The binder covers a patch of the glutathione peroxidase homolog BsaA made mostly of loops, where exposed backbone and polar side chains lie among aromatic rings and a methionine.

Target sequence: MSIYHMKVRTITGKDMTLQPFAGKVLMIVNTASKCGFTSQLKQLQELYDTYQQEGLEILGFPCNQFMNQEPGEEADIQEFCETNYGVTFPMFSKVDVNGKNAHPLFVYLTEHAKGMLGTKAIKWNFTKFIVDRNGEIVGRYSPNTNPKELEDDIVKLLEQ

Starting minibinder, 70 residues: QDYDYDSDEAFLEILEVMNEQGVDAGAELFLEVLEQRPEIVDPDDPFLQEALRLLKEHGNTEAVEAFERR

Co-folded model of the target and the binder:
């Protein structure tokens, strides 16, 4: 099954697949608004501002599984991201990323990001997956990797 | 850089313990790392800083004071 057939729900409640994002370089991130890493939303938005027209898409998935750092409803999360960080990249409905109720997209990402590190479980907020223009998962990055550190990798993928 | 890798692993593991078993359980492991593995403690480690932030929010003064005395 390709990543583009994955069903997701936008933060405003609209159901869709990832098919509209086919051919783009994707950065898929589990987010939280009450985390010490939340300022990474600013760097994500800066990358989006710079590379959206070149084919970068950033997909933010709020997640409450790590110390309950995303407790609010989707409307509150959307308002927070827009107001505090100027987020304009797509945000989605809150999901689980680990466990029996993990969203199928995150199960797919952890299973197909082979060769990057041995663990499949997502360990904290702001874990990043990079998907190339062909839909292949080519990178998984821990929360301590700032989005700006990935810029050169993103540019290389955009040029392919 | 085995030393830097060990720091990231230790403090990320502490965060996982906080999440699964509670902040005080993670605080015990935080103190253990400070006491038994001081050579791996990087004050600029983002996982250490997140653990420290959670300890402060929870009011765990022992672990916070132990770190601040270094």
């Amino acid at each position: 099954m390709s990543i583009y057939h994955m069903k997701v729900r936008t933060i405003t409640g609209k159901d869709m697949t990832l098919q509209p994002f086919a051919g783009k370089v994707l950065m898929i991130v589990n987010t939280a608004s009450k985390c010490g890493f939340t300022s990474q939303l600013k760097q994500l938005q800066e990358l989006y501002d710079t590379y959206q027209q070149e084919g970068l898409e950033i997909l933010g998935f709020p997640c409450n599984q790590f110390m309950n750092q995303e407790p609010g409803e989707e409307a509150d999360i959307q308002e927070f991201c827009e107001t505090n960080y100027g987020v304009t990249f797509p945000m989605f409905s809150k999901v689980d990323v680990n466990g029996k109720n993990a969203h199928p997209l995150f199960v797919y990402l952890t299973e197909h990001a082979k060769g990057m590190l041995g663990t499949k479980a997502i360990k904290w907020n702001f874990t990043k997956f990079i998907v190339d223009r062909n839909g292949e998962i080519v990178g998984r990055y821990s929360p301590n990797t700032n989005p700006k550190e990935l810029e050169d990798d993103i540019v290389k993928l955009l040029e392919q | 850089q085995d030393y830097d890798y060990d720091s990231d692993e230790a403090f990320l593991e502490i965060l996982e313990v906080m999440n699964e078993q509670g902040v005080d359980a993670g605080a015990e492991l935080f103190l253990e790392v400070l006491e038994q593995r001081p050579e791996i403690v990087d004050p600029d480690d983002p996982f250490l800083q997140e653990a420290l932030r959670l300890l402060k929010e929870h009011g765990n003064t022992e672990a916070v004071e132990a770190f601040e005395r270094r």

Binder helix 1 lies against target K123, W124 and the loop around M67, while helix 3 runs past target N144, F37, G36 and K34. Residues not marked as the target's belong to the binder. Nothing here is measured in a laboratory: all structures and outcomes are computed predictions.

## Mutant 1

The mutations are N to S at position 19 and E to I at position 50. N19 hydrogen-bonds to the backbone of target Q65 and M67, and E50 to target Q69 and the G36 backbone. If tested, this mutant should come out far behind the starting design, which remains the baseline. It has no reliable modelled pose, plausibly because serine has less reach and isoleucine's side chain cannot hydrogen-bond.

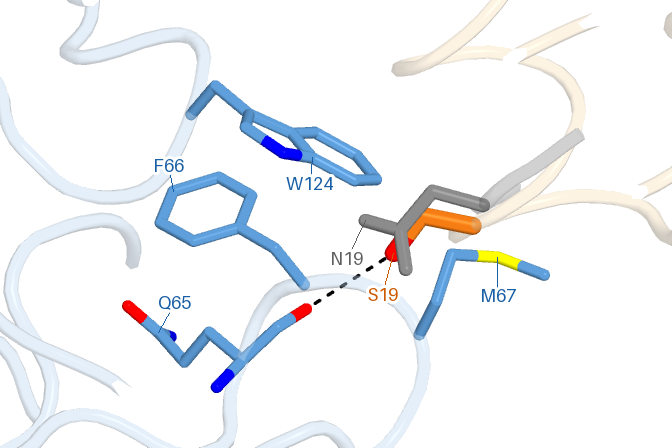
N to S at position 19, with the old side chain gray, the new one orange, and target Q65, F66, M67 and W124 blue. Each close-up shows one of several predicted models, with close polar atoms joined by dashes; the text goes by what most predictions agree on, which may be fewer bonds.

## Mutant 2

F to V at position 47 replaces a ring resting on target F37, P143 and N144, and R to L at position 53 replaces a partner of the target K34 backbone. As a result, predicted affinity decreases. V47 loses target P143, L53 only grazes target G36, and the binder shifts, breaking D8's bond to target N144. New contacts from E50 and L54 to target W124 apparently cannot compensate.

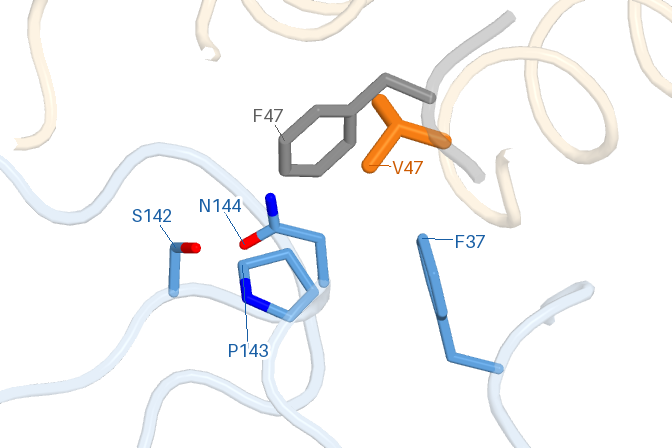
F to V at position 47, beside target F37, P143 and N144.

## Mutant 3

N to L at position 19 and E to K at position 50 alter the residues bonded to the target backbone at Q65, M67 and G36. In this mutant, the predicted interaction is greatly weakened, and no dependable pose emerges. Leucine has roughly asparagine's size without its amide, and lysine cannot accept hydrogen bonds, so either could be responsible.

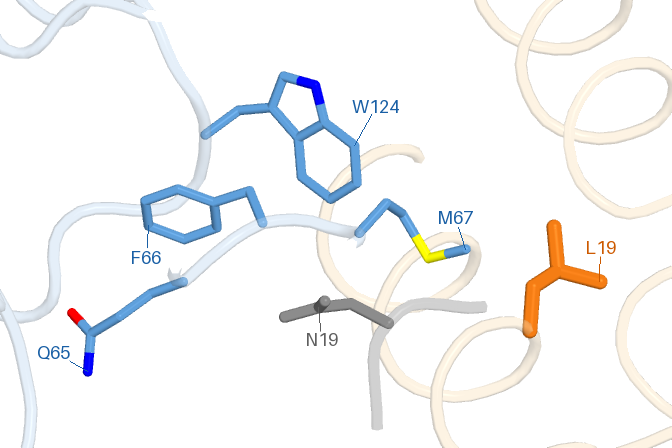
N to L at position 19, overlaid on the baseline pose near target Q65, F66, M67 and W124.

## Mutant 4

R to H at position 53 accompanies H to R at position 58. R53 bonds to the target K34 backbone, whereas H58 has no lasting contact. Taken together, the mutations appear to favor predicted binding, and the mutant becomes the baseline.

H53 keeps the backbone bond and also rests on target G36, while R58 reaches the target M67 backbone. Elsewhere, M18 meets target M67, and E50 bonds to and lies against target W124. Arginine's reach and histidine's compact ring may both contribute.

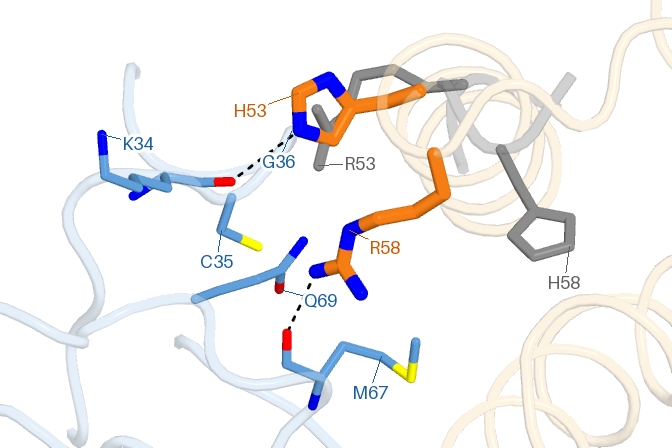
R to H at position 53 and H to R at position 58, with target K34, G36 and M67.

## Mutant 5

L to I at position 15 changes a residue lying on target W124, and R to N at position 58 changes the new partner of target M67. As a result, computed affinity falls sharply. I15 still touches target W124, but N58 seems too short to engage. M18 also leaves target M67, and N19 loses its bond to target Q65.

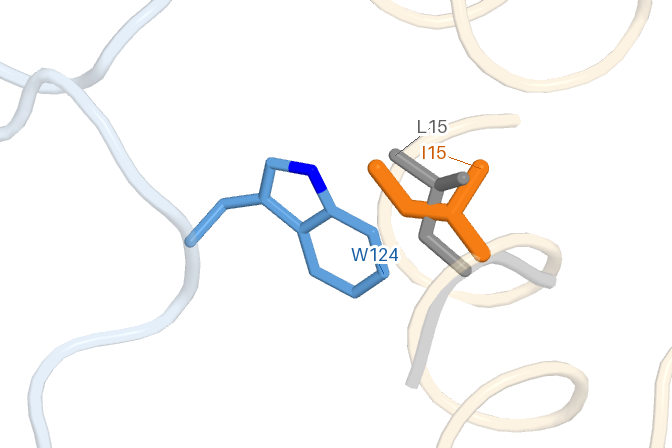
L to I at position 15, against target W124.

## Mutant 6

F to E at position 47 and H to L at position 53 replace rings that cover target F37 and P143, and target G36, respectively. The modelled interaction is much weakened. E47 bonds to the target N144 backbone but loses target P143, and L53 makes only glancing contact. A carboxylate probably sits poorly beside the nonpolar ring of target F37.

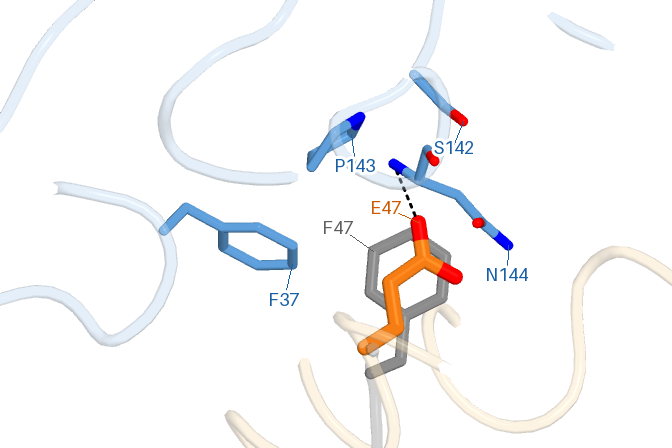
F to E at position 47, beside target F37, P143 and N144.

## Mutant 7

D to S at position 8 and R to W at position 58 change the hydrogen-bond partners of target N144 and M67, respectively. The pair appears to disfavor binding in the prediction. S8 scarcely reaches target N144, and W58 leans on target M67 without bonding to it, suggesting that this packing does not replace two polar links.

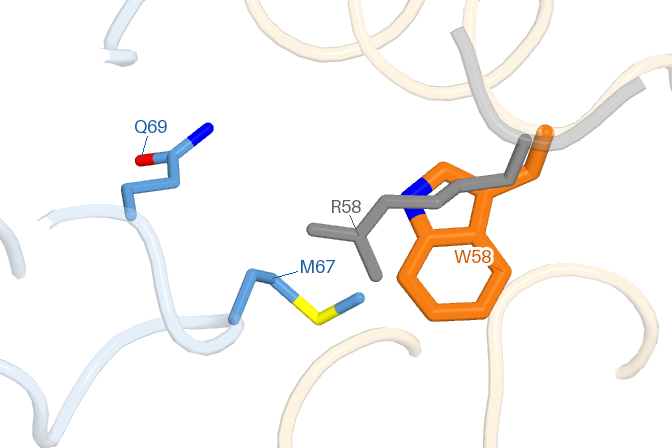
R to W at position 58, near target M67 and Q69.

## Mutant 8

The mutations are E to H at position 16 and E to L at position 50. E16 forms a salt bridge with target K123, and E50 bonds to target G36, Q69 and W124. If tested, the mutant should fall far behind the baseline. Its placement is too uncertain to assign contacts, though leucine could not sustain the glutamate's hydrogen bonds.

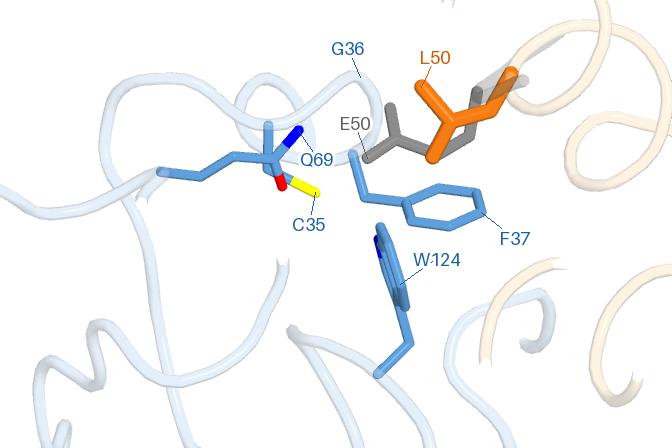
E to L at position 50, among target G36, F37, Q69 and W124.

## Mutant 9

P to T at position 46 changes a contact with target F37 and N144, while E to Y at position 50 replaces the glutamate linking target G36, Q69 and W124. As a result, expected affinity drops steeply, with no trustworthy pose. Tyrosine may be too bulky for this polar site, although the threonine could contribute.

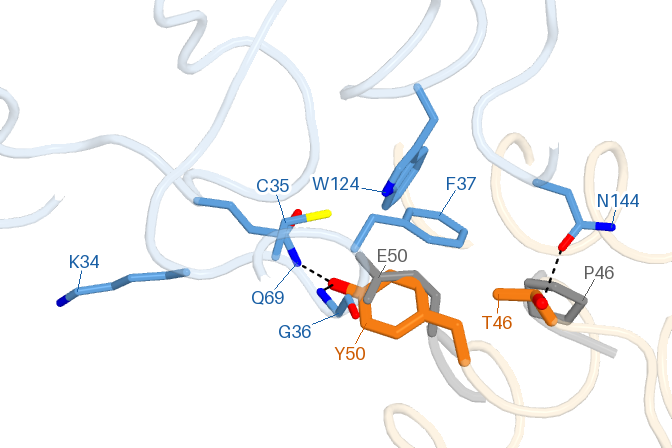
E to Y at position 50 and P to T at position 46, with target F37, Q69, W124 and N144.

## Mutant 10

L to V at position 54 comes with E to Q at position 57. L54 lies on target M67 and W124, and E57 only brushes target K34. In this mutant the predicted interaction is strengthened, and both mutations enter the baseline.

Q57 hydrogen-bonds to target Q69 and the K34 backbone, and H53 gains contact with target C35. V54 retains only target M67, which M18 no longer touches. Unlike a carboxylate, glutamine's amide can donate hydrogen bonds, and the smaller valine may let it approach.

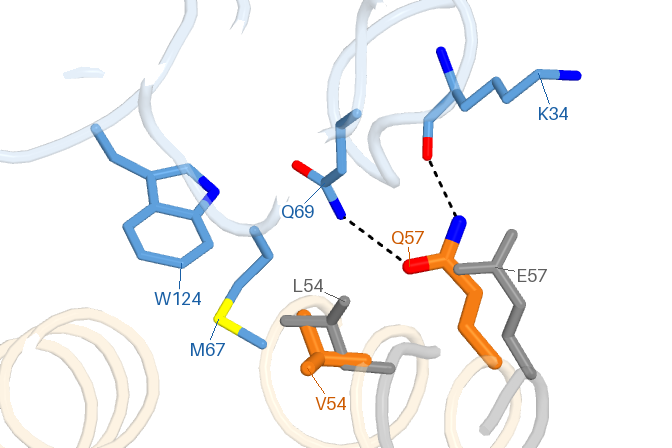
L to V at position 54 and E to Q at position 57, with target K34, M67, Q69 and W124.

## Mutant 11

H to K at position 53 replaces the ring on target C35 and G36, and V to L at position 54 restores the original residue beside target M67. Together they appear to disfavor modelled binding strongly. K53 keeps the bond to target K34 and L54 regains target W124, but Q57 and R58 lose their hydrogen bonds. Those bonds seem to depend on the fit one helical turn earlier.

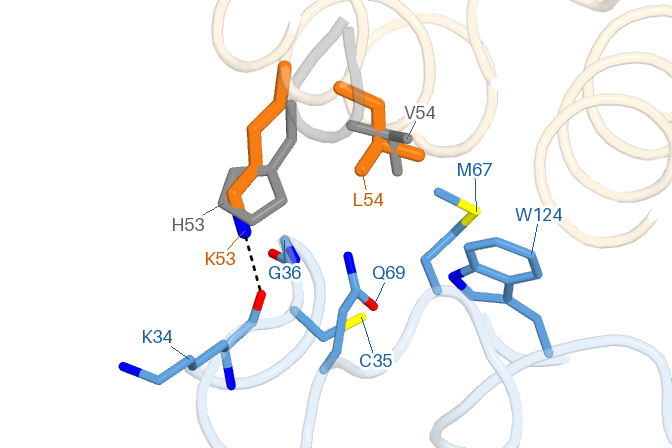
H to K at position 53 and V to L at position 54, with target K34, M67 and W124.

## Mutant 12

D to E at position 8 lengthens the partner of target N144, and P to A at position 46 alters a contact with target F37 and N144. If tested, this mutant should come out about level with the baseline, which is retained. Both replacements reproduce the old contacts, probably because one stays acidic and the other small.

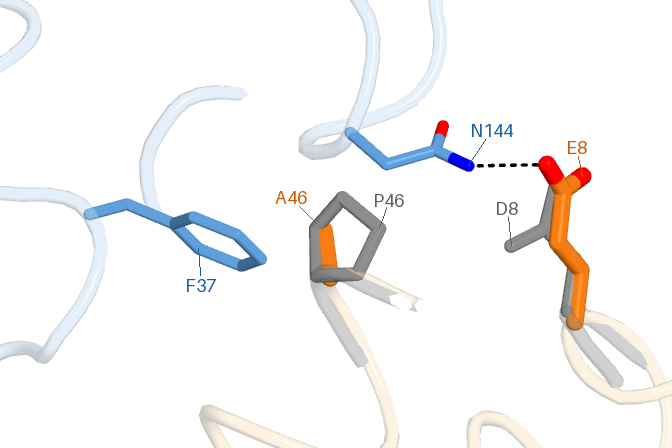
P to A at position 46 and D to E at position 8, beside target F37 and N144.

## Mutant 13

D to Y at position 8 and L to W at position 15 replace residues touching target N144 and W124, respectively. As a result, predicted affinity decreases greatly, and the binder finds no convincing placement. Either large ring could crowd helix 1 away from the surface.

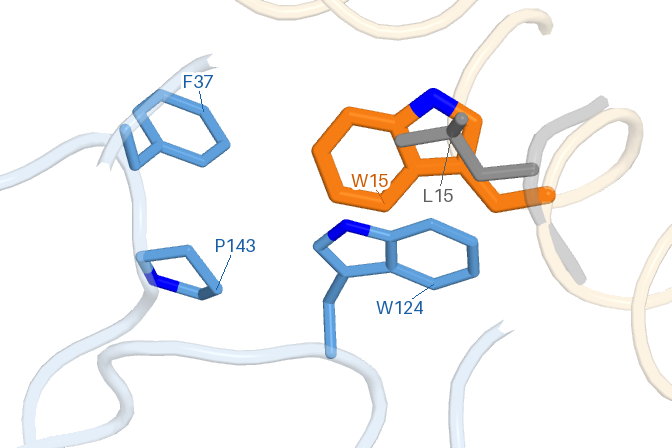
L to W at position 15, near target F37, W124 and P143.

## Mutant 14

D to E at position 8 recurs, now with V to L at position 23. D8 bonds to target N144, and V23, in helix 2, skims target M67. The computed interaction is essentially preserved, and the baseline stays. E8 keeps the bond and L23 remains peripheral, which likely explains the indifference.

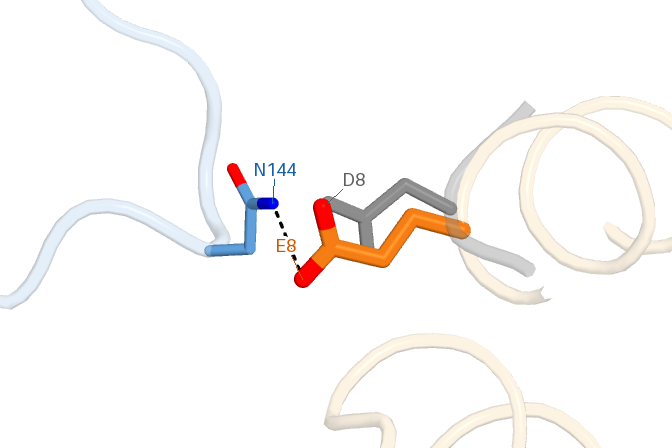
D to E at position 8, beside target N144.

## Mutant 15

N to F at position 19 and H to Y at position 53 replace residues bonded to the target backbone, the first at Q65 and M67, the second at K34. The pair appears strongly unfavorable to predicted binding. Both rings touch the target but neither hydrogen-bonds. F19 also loses target M67 and W124, and Q57 releases target Q69. Aromatic surface seems a poor exchange for this polar network.

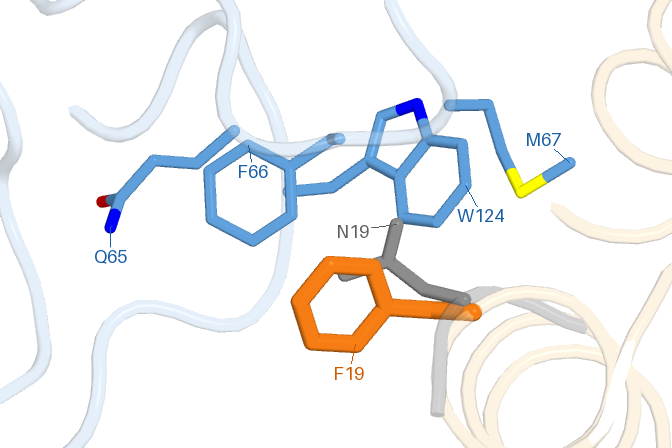
N to F at position 19, with target Q65, F66, M67 and W124.

## Mutant 16

E to W at position 16 replaces the salt-bridge partner of target K123, and H to S at position 53 the ring against target C35 and G36. If tested, the mutant should trail the baseline. W16 lies on target A121 and K123, but S53 disengages and Q57 loses its bonds. Both the lost charge pairing and the missing ring may matter.

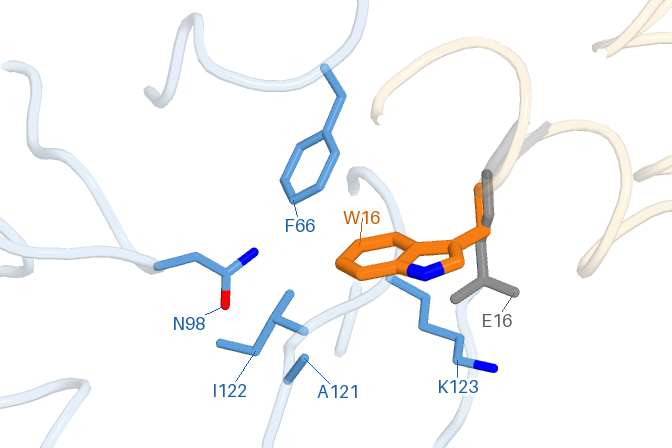
E to W at position 16, near target A121, I122 and K123.

## Mutant 17

The mutations are V to Y at position 54, which touches target M67, and Q to H at position 57, which bonds to target K34 and Q69. As a result, modelled affinity decreases sharply. Y54 still meets target M67, but H57 has no stable partner. The binder shifts, perhaps to accommodate tyrosine, and helix 1 loses links to target N144, K123 and F66.

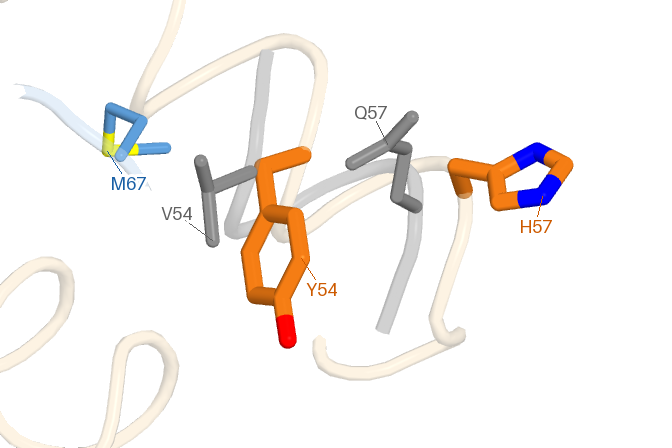
V to Y at position 54 and Q to H at position 57 near target M67, with the old binder overlaid on the new pose.

## Mutant 18

F to K at position 47 and H to Q at position 53 exchange the rings on target F37 and G36, respectively, for flexible polar chains. The predicted interaction is severely weakened. No reliable pose is available to explain why, but lysine's charge may suit the nonpolar target F37 and P143 poorly.

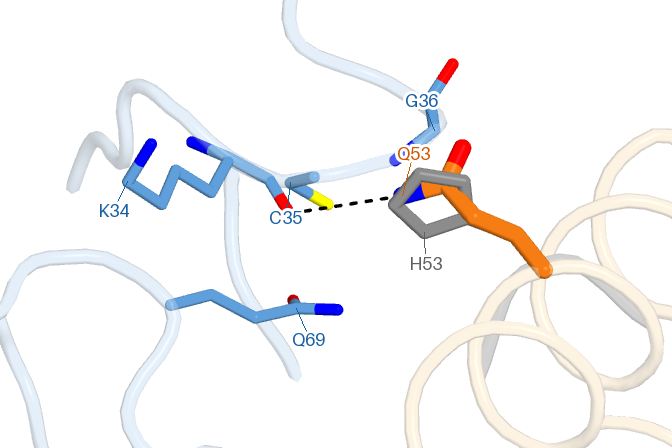
H to Q at position 53, with target K34, C35, G36 and Q69.

## Mutant 19

D to E at position 44 changes a loop residue with no persistent contact, and H to F at position 53 changes the ring bonded to target K34. Taken together, they appear roughly neutral for predicted binding, and the baseline stands. E44 stays free, while F53 covers target K34, C35 and G36 without a hydrogen bond, suggesting that ring packing can substitute for it.

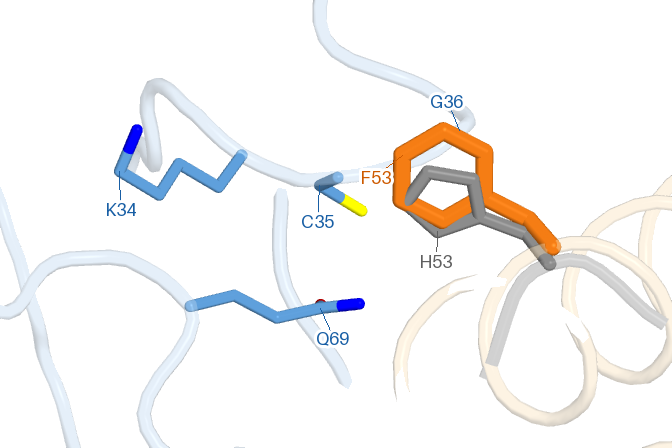
H to F at position 53, with target K34, C35, G36 and Q69.

## The resulting design

The best design overall is mutant 10, predicted to bind far better than the start and with a confidently modelled interface. It carries R to H at position 53, L to V at position 54, E to Q at position 57 and H to R at position 58.

Final sequence: QDYDYDSDEAFLEILEVMNEQGVDAGAELFLEVLEQRPEIVDPDDPFLQEALHVLKQRGNTEAVEAFERR

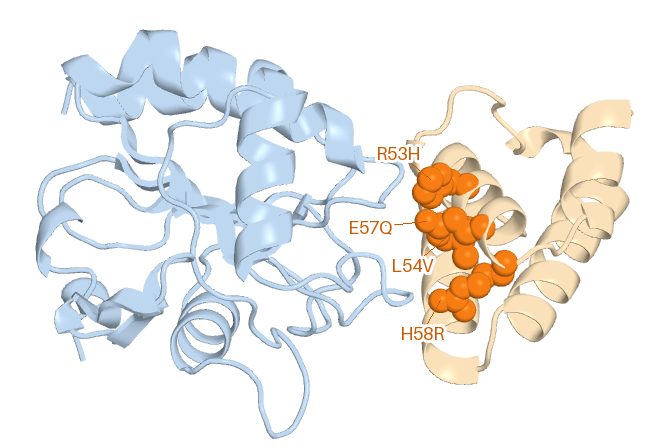
The final complex, with the target pale blue, the binder pale orange and side chains that differ from the start as orange spheres.

Because the mutations come in pairs, preferences at single positions are inferences. The predictions favor side chains that hydrogen-bond to the target's exposed loops: N19 to the target Q65 and M67 backbone, E50 to target G36, Q69 and W124, Q57 to target K34 and Q69, and R58 to the target M67 backbone. Around these they favor closely fitted packing, with L15 on target W124, F47 on target F37 and P143, a compact V54 on target M67, and a histidine or phenylalanine ring at position 53. At the edges, E16 pairs with target K123, position 8 accepts either acidic residue, and position 46 accepts proline or alanine.

The predictions argue against replacing N19 or E50, placing a charge at position 47, adding large aromatics at positions 8, 15 or 54, and making changes that cost Q57 and R58 their hydrogen bonds.